# Fitting a nanobody to the helices of a bacterial HEPN domain protein

A surface that mixes hydrophobic and charged side chains poses a chemical problem: a binder has to cover the greasy parts while compensating any polar groups that it strips of water. The largely helical site on this target, a bacterial HEPN domain-containing protein, was such a surface. All structures and binding outcomes described here came from computational prediction, not from measurement.

Target sequence: MTNNAIIIGSLSMDLKRVALGYHRGSENMARRFAQEAIKRKEEIKISEVKPYLKKFIKSLPKMLSQEDKQKLAEDALTYSVIFQNYTTTQFPQD

Starting nanobody (VHH): QVQLQESGGGLVQPGGSLRLSCAASGFSSSISTMSWVRQAPGEGREWVSSISYSRGSTYYADSVKGRFTIARDNVKNTLYLLMDSLKSDDTAVYYCARFSLPSWRDSWGQGTQVTVSS

The predicted pose of the binder on its target:
Amino acid sequence: MTNNAIIIGSLSMDLKRVALGYHRGSENMARRFAQEAIKRKEEIKISEVKPYLKKFIKSLPKMLSQEDKQKLAEDALTYSVIFQNYTTTQFPQD
Amino acid sequence: QVQLQESGGGLVQPGGSLRLSCAASGFSSSISTMSWVRQAPGEGREWVSSISYSRGSTYYADSVKGRFTIARDNVKNTLYLLMDSLKSDDTAVYYCARFSLPSWRDSWGQGTQVTVSS
Repeated sequence: MTNNAIIIGSLSMDLKRVALGYHRGSENMARRFAQEAIKRKEEIKISEVKPYLKKFIKSLPKMLSQEDKQKLAEDALTYSVIFQNYTTTQFPQD
Repeated sequence: QVQLQESGGGLVQPGGSLRLSCAASGFSSSISTMSWVRQAPGEGREWVSSISYSRGSTYYADSVKGRFTIARDNVKNTLYLLMDSLKSDDTAVYYCARFSLPSWRDSWGQGTQVTVSS
């Protein structure tokens, strides 16, 4: 498992928890996982990812700072799925 | 349980257009996103486009941006992928998928074949 695969996979999980937290009204927990997601984003070797994922990585802080928390929860779920599909497609687990 | 069935694939010439449909049944009120994912022969799966269920935010892979449009009909509970300016590189089986919370399980359709050939 490559370093980016671990980081992007963990980022996907952080974002699922952000989505769940805001969806259920557990905002303190959601904010903690949003902070973790930002930290993991900074660890990605951006030169080694496909272009389409770069835009989602770069827009992550803006997406996580949205005022509409229901929209934020949906966007976080969608980002999580995009990152998950990336890891299963680009870093196959044998 | 959500069930998904794709249709609308076929053979088309380069530059042509197709509309894929994905009928969803077994409604859920959970937070979800729906996606199109494609797989060419001998290749891994490639994410194509996503739309969030409630807010309708749309997302596209760079390879299809400006040519493909994802849309949803809430009355018919159907997801669409409108494909224009098709290229041979778009040849693949196209899958509809739904991802929801709190379940970590995803739901996938059977796929529909799109072939772009002159």

Residues are numbered sequentially along each chain, not by an antibody scheme. Each candidate was compared with the parent sequence, meaning the best design up to that point.

## 1. Threonine 33 to leucine and serine 52 to tyrosine

Changing the binder's threonine 33 to leucine in CDR1 and serine 52 to tyrosine in CDR2 made the modelled interaction weaker. Thr33 had rested against target Leu77, Thr78 and Val81 and hydrogen-bonded to Thr78. Leucine kept the packing but had no hydroxyl for the bond. Tyr52 met target Glu74, while the binder shifted and its Ser54 lost its hydrogen bonds to that glutamate. Either substitution could have been responsible.

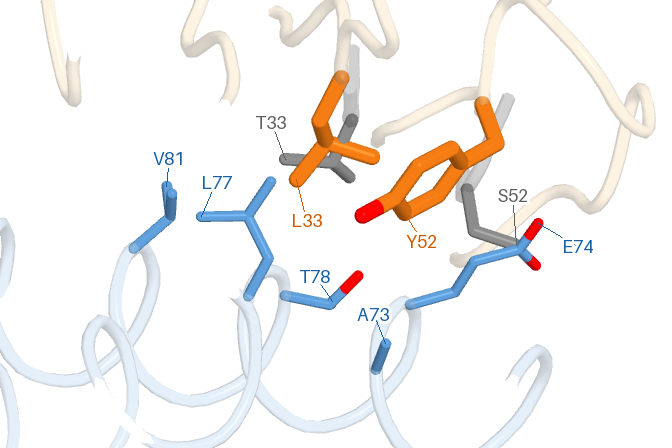
Threonine 33 to leucine and serine 52 to tyrosine, with old side chains gray, new ones orange, and target residues, including Glu74, Leu77 and Thr78, blue. Only one of the repeated predictions is pictured each time, with dashes for its possible hydrogen bonds; only those that persist from model to model count as bonds in the text.

## 2. Isoleucine 31 to asparagine and tyrosine 59 to threonine

Isoleucine 31 to asparagine in CDR1, with tyrosine 59 to threonine in CDR2, was predicted to be severely damaging. Ile31 had touched target His23, Ala73 and Glu74, while Tyr59 had covered target Phe56, Thr78, Tyr79 and Ile82. Smaller, polar residues may have given up too much hydrophobic contact, but this candidate had no reliable binding geometry to inspect.

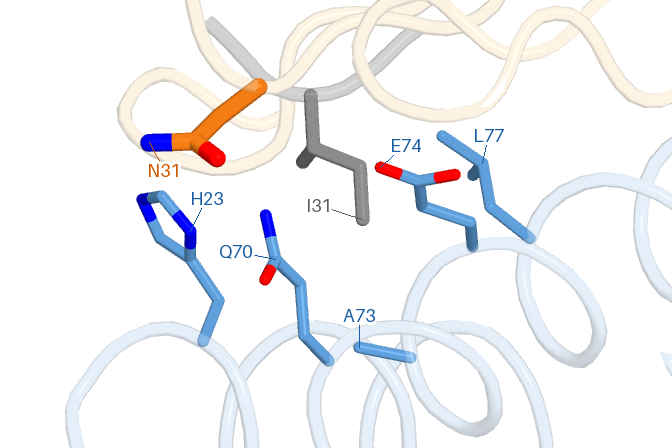
Isoleucine 31 to asparagine, with target His23, Ala73, Glu74 and Leu77.

## 3. Serine 32 to tyrosine and phenylalanine 99 to tyrosine

The candidate combining serine 32 to tyrosine in CDR1 with phenylalanine 99 to tyrosine in CDR3 was superior by the score and became the parent sequence. Position 32 still only grazed target Leu77, and the ring at 99 still lay against target Val81. These contacts did not explain the gain or show which substitution mattered.

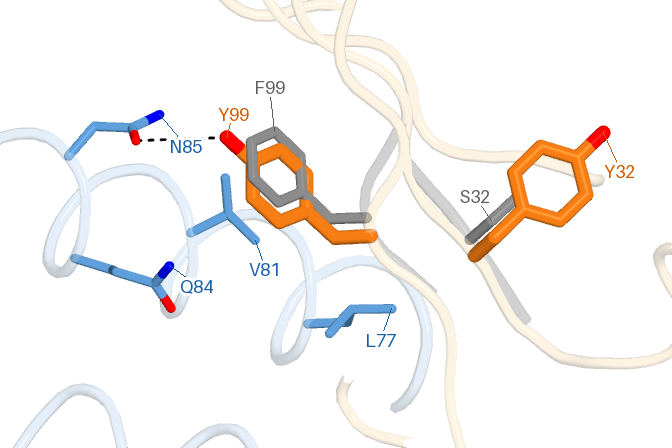
Serine 32 to tyrosine and phenylalanine 99 to tyrosine, with target Leu77, Val81, Gln84 and Asn85.

## 4. Aspartate 106 to tryptophan

With aspartate 106 to tryptophan in CDR3, the modelled interaction got stronger, and the substitution was carried forward. Aspartate had scarcely reached target Gln84, whereas tryptophan packed against Val81 and Gln84 and hydrogen-bonded to the latter. Its broad ring and NH donor probably suited this meeting of nonpolar and polar surfaces.

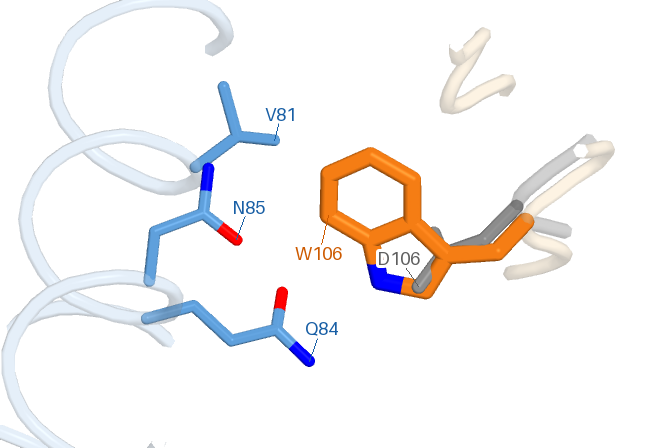
Aspartate 106 to tryptophan, with target Val81, Gln84 and Asn85.

## 5. Threonine 33 to asparagine and tyrosine 99 to valine

Threonine 33 to asparagine together with tyrosine 99 to valine was far inferior by the score. Asn33 preserved the hydrogen bond to target Thr78 but no longer packed against it. In the parent sequence, Tyr99 now spanned target Lys16, Leu77 and Val81, of which valine reached only Val81. Thinner packing at either position may have caused the drop.

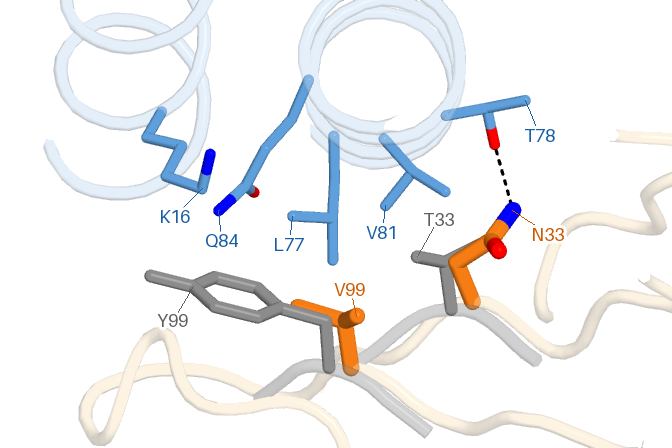
Threonine 33 to asparagine and tyrosine 99 to valine, with target Lys16, Leu77, Thr78 and Val81.

## 6. Serine 54 to arginine

Serine 54 to arginine in CDR2 was predicted to be tolerated, without a clear gain, so serine stayed. The backbone hydrogen bond to target Glu74 survived, while serine's side-chain bond gave way to packing, in what seemed an even trade. No salt bridge appeared despite the opposite charges.

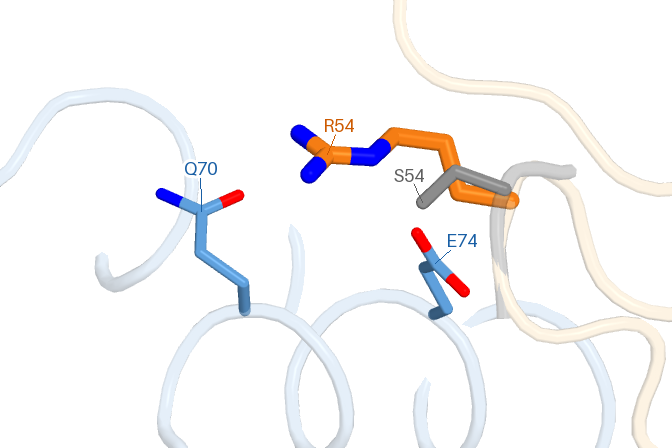
Serine 54 to arginine, with target Gln70 and Glu74.

## 7. Tyrosine 59 to asparagine

Tyrosine 59 to asparagine left the modelled interaction about the same and was not adopted. Asparagine still touched target Phe56 but lost Thr78, Tyr79, Ile82 and the hydrogen bond to Asp75. New hydrogen bonds elsewhere may have compensated, including binder Arg45 to target Thr88 and binder Ser52 to target Glu74.

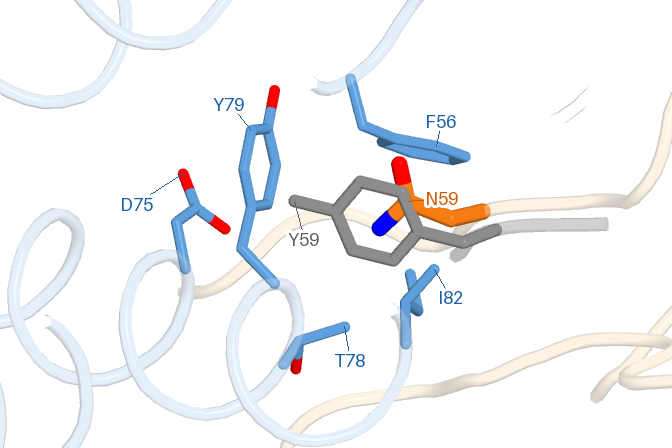
Tyrosine 59 to asparagine, with target Phe56, Asp75, Thr78, Tyr79 and Ile82.

## 8. Glycine 56 to arginine

Glycine 56 to arginine in CDR2 was predicted to be advantageous and entered the parent sequence. Glycine had only brushed target Glu74. Arginine formed salt bridges with target Asp68 and Glu74 and lay against Lys71. Binder Arg55 gave up its own bridge to Asp68, but a long cation reaching both carboxylates apparently outweighed that loss.

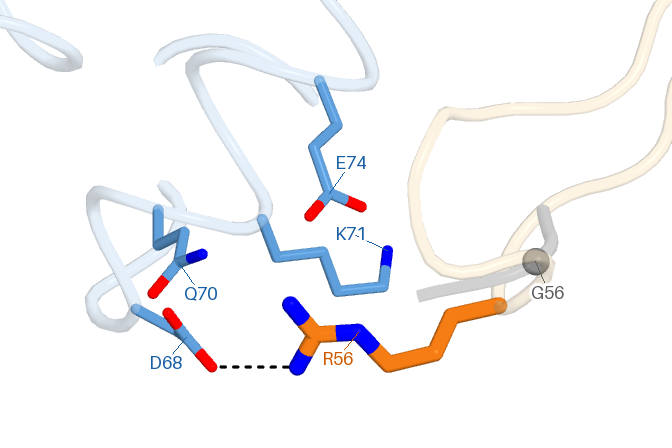
Glycine 56 to arginine, with target Asp68, Lys71 and Glu74.

## 9. Isoleucine 31 to leucine and threonine 33 to methionine

The modelled interaction became much weaker with isoleucine 31 to leucine and threonine 33 to methionine. Leu31 exchanged target Ala73 for Ala19, and Met33 kept its neighbours but lost the hydrogen bond to target Thr78. Binder Trp106 also lost its bond to target Gln84. Hydrophobic contact seemingly could not replace these bonds, although neither substitution was tested alone.

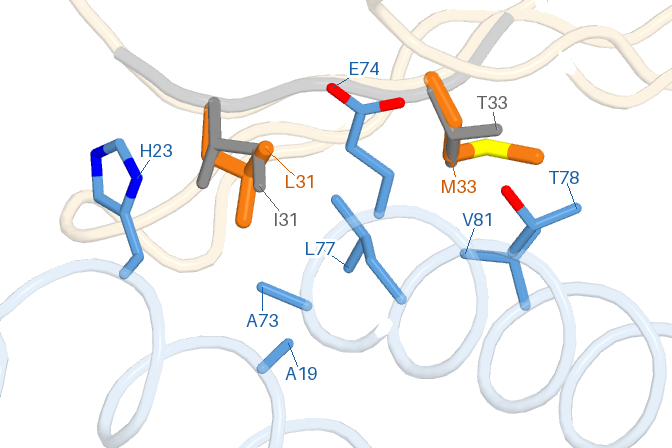
Isoleucine 31 to leucine and threonine 33 to methionine, with target Ala19, His23, Ala73 and Thr78.

## 10. Threonine 33 to valine

On its own, threonine 33 to valine was inferior by the score. Valine has nearly the same shape, with a methyl replacing the hydroxyl. It retained the packing against target Leu77, Thr78 and Val81 but lost the hydrogen bond to Thr78, suggesting that the hydroxyl mattered. A contact between binder Pro102 and target Arg24 also disappeared.

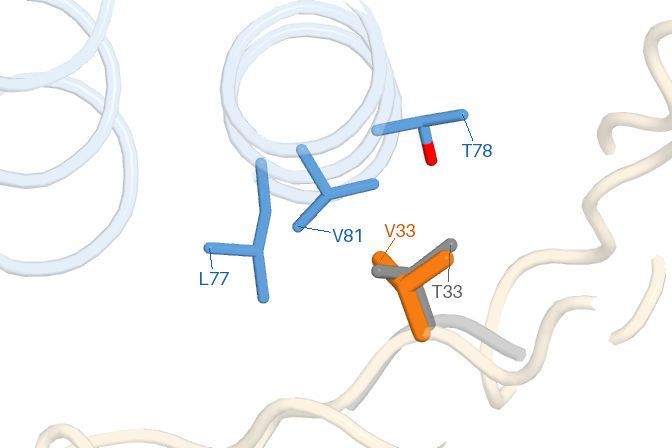
Threonine 33 to valine, with target Leu77, Thr78 and Val81.

## 11. Arginine 56 to tryptophan

Arginine 56 to tryptophan weakened the modelled interaction. The salt bridges to target Asp68 and Glu74 vanished, and the neutral ring found no lasting contact. This acidic patch appeared to reward charge and flexible reach more than bulk.

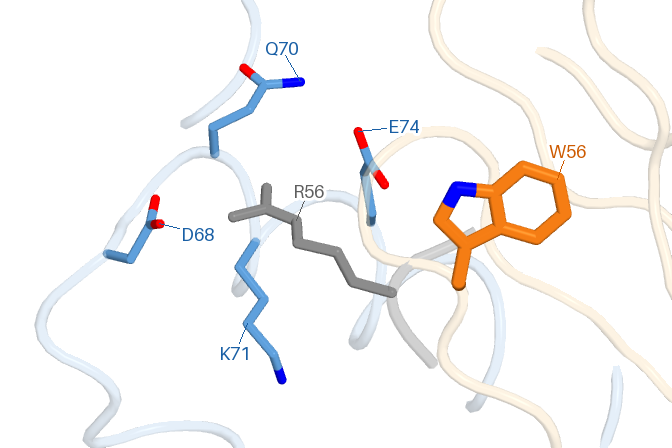
Arginine 56 to tryptophan, with target Asp68, Lys71 and Glu74.

## 12. Serine 54 to aspartate

Serine 54 to aspartate was predicted to be damaging. Where serine had hydrogen-bonded to target Glu74, aspartate lost those bonds and placed one negative charge beside another, probably adding repulsion.

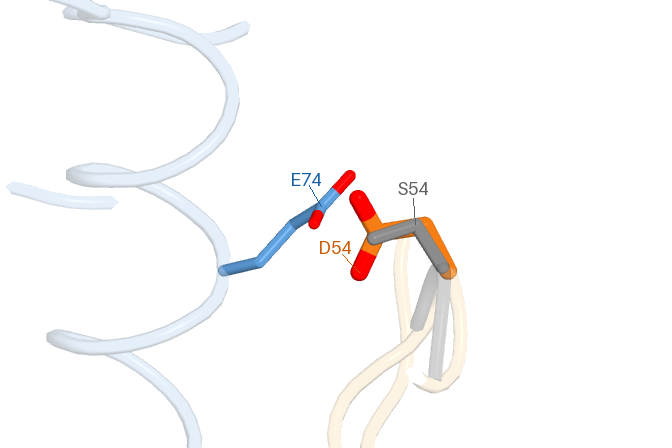
Serine 54 to aspartate, with target Glu74.

## 13. Serine 54 to tyrosine

The candidate with serine 54 to tyrosine scored as inferior to the parent sequence. Like arginine earlier, tyrosine kept the backbone bond to target Glu74 and replaced the side-chain bond with packing. Here, however, binder Arg56 lost its hold on target Asp68 and Lys71, so the cost may have come from disturbing a neighbour.

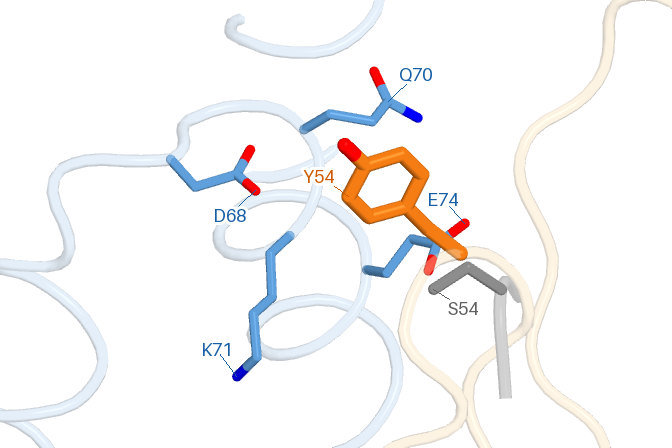
Serine 54 to tyrosine, with target Asp68, Lys71 and Glu74.

## 14. Threonine 33 to valine and arginine 56 to leucine

Pairing threonine 33 to valine with arginine 56 to leucine made the modelled interaction far weaker. Val33 lost the hydrogen bond to target Thr78 and the contact with Val81, while Leu56 had no stable partner. The drop exceeded that for valine alone, consistent with an added cost from the missing salt bridges.

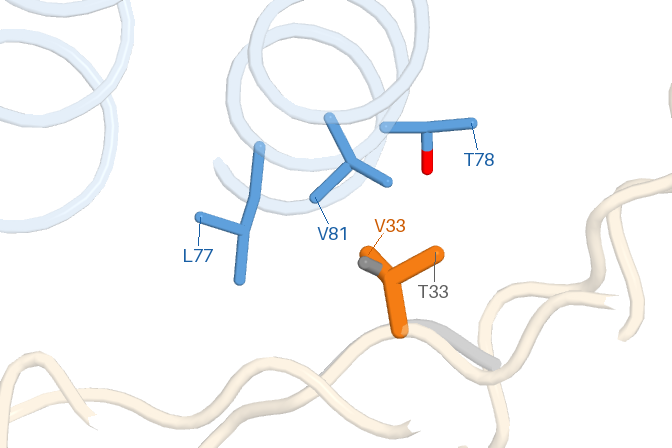
Threonine 33 to valine, with target Leu77, Thr78 and Val81.

## 15. Threonine 33 to glutamine and proline 102 to tryptophan

Threonine 33 to glutamine, alongside proline 102 to tryptophan in CDR3, was predicted to be highly damaging. Although polar, the longer glutamine made no hydrogen bond to target Thr78. Trp102 touched target Leu20 and His23 instead of Arg24, and binder Ile31 came away from target Ala73, Glu74 and Leu77. Either larger residue might have unseated CDR1.

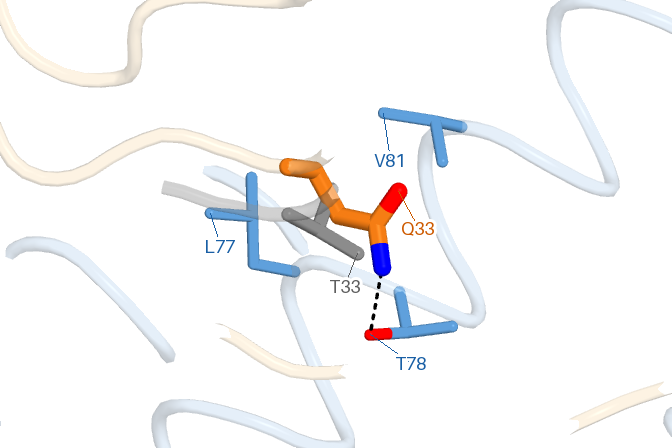
Threonine 33 to glutamine, with target Leu77, Thr78 and Val81.

## 16. Isoleucine 31 to alanine and threonine 33 to tyrosine

Isoleucine 31 to alanine plus threonine 33 to tyrosine gave a greatly inferior candidate by the score. Alanine surrendered isoleucine's packing and only skimmed target His23. Tyr33 packed without bonding to target Thr78, and binder Arg56 lost its bridge to target Glu74. The blame could not be divided between the substitutions.

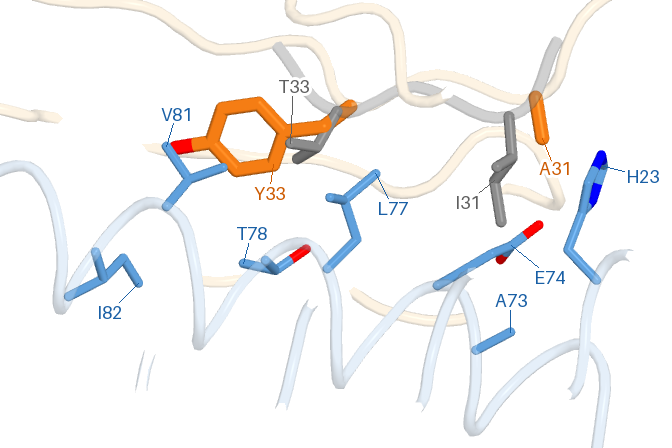
Isoleucine 31 to alanine and threonine 33 to tyrosine, with target His23, Glu74, Leu77 and Thr78.

## 17. Tyrosine 59 to tryptophan

Tyrosine 59 to tryptophan was tolerated in the prediction, about level with the parent sequence, which was retained. Tryptophan covered target Phe56, Asp75, Thr78 and Tyr79, giving up Ile82 and the hydrogen bond to Asp75. Similar aromatic coverage plausibly kept the balance.

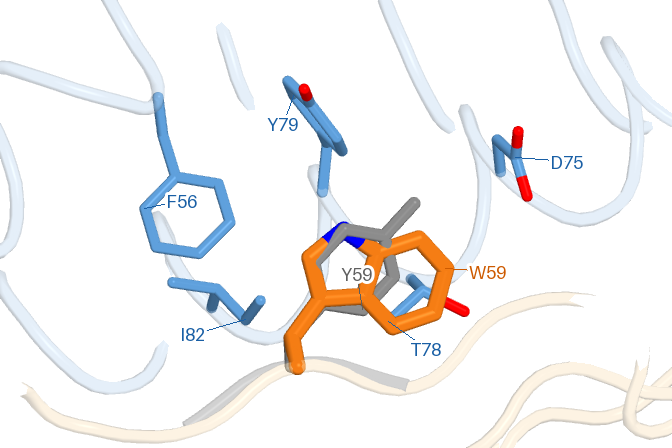
Tyrosine 59 to tryptophan, with target Phe56, Asp75, Thr78, Tyr79 and Ile82.

## The final design and what this target wanted

Candidate 8 was the best overall, far superior to the starting nanobody by the score and with a confidently predicted interface. It carried serine 32 to tyrosine, glycine 56 to arginine, phenylalanine 99 to tyrosine and aspartate 106 to tryptophan.

Final sequence: QVQLQESGGGLVQPGGSLRLSCAASGFSSSIYTMSWVRQAPGEGREWVSSISYSRRSTYYADSVKGRFTIARDNVKNTLYLLMDSLKSDDTAVYYCARYSLPSWRWSWGQGTQVTVSS

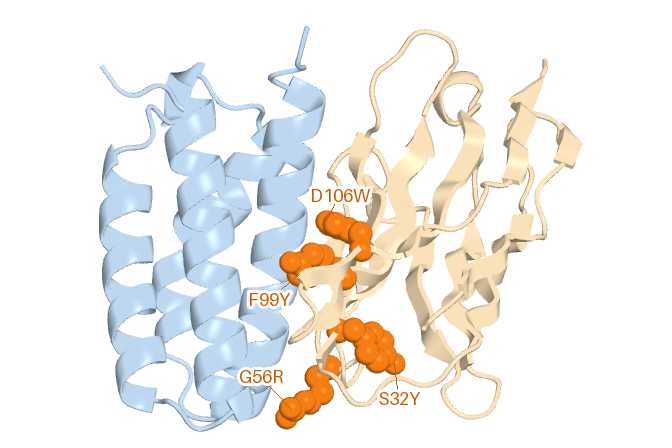
The whole final complex, with the target pale blue, the binder pale orange, and side chains that differ from the start as orange spheres.

The predictions favored side chains that combined packing with a well-placed polar group. On the binder, that meant threonine at 33 bonding to target Thr78, arginine at 56 bridging target Asp68 and Glu74, and tryptophan at 106 against target Val81 and Gln84. They also appeared to favor isoleucine at 31 and an aromatic ring at 99, although these positions, like 32, were only ever changed in pairs.

Binder position 59 was more permissive, accepting asparagine or tryptophan. Serine suited position 54, where arginine was also tolerated before Arg56 was present. The changes to avoid, according to the predictions, were an acid or a tyrosine at 54, a hydrophobic residue in place of Arg56, and replacement of Thr33, since every candidate that altered it fared worse.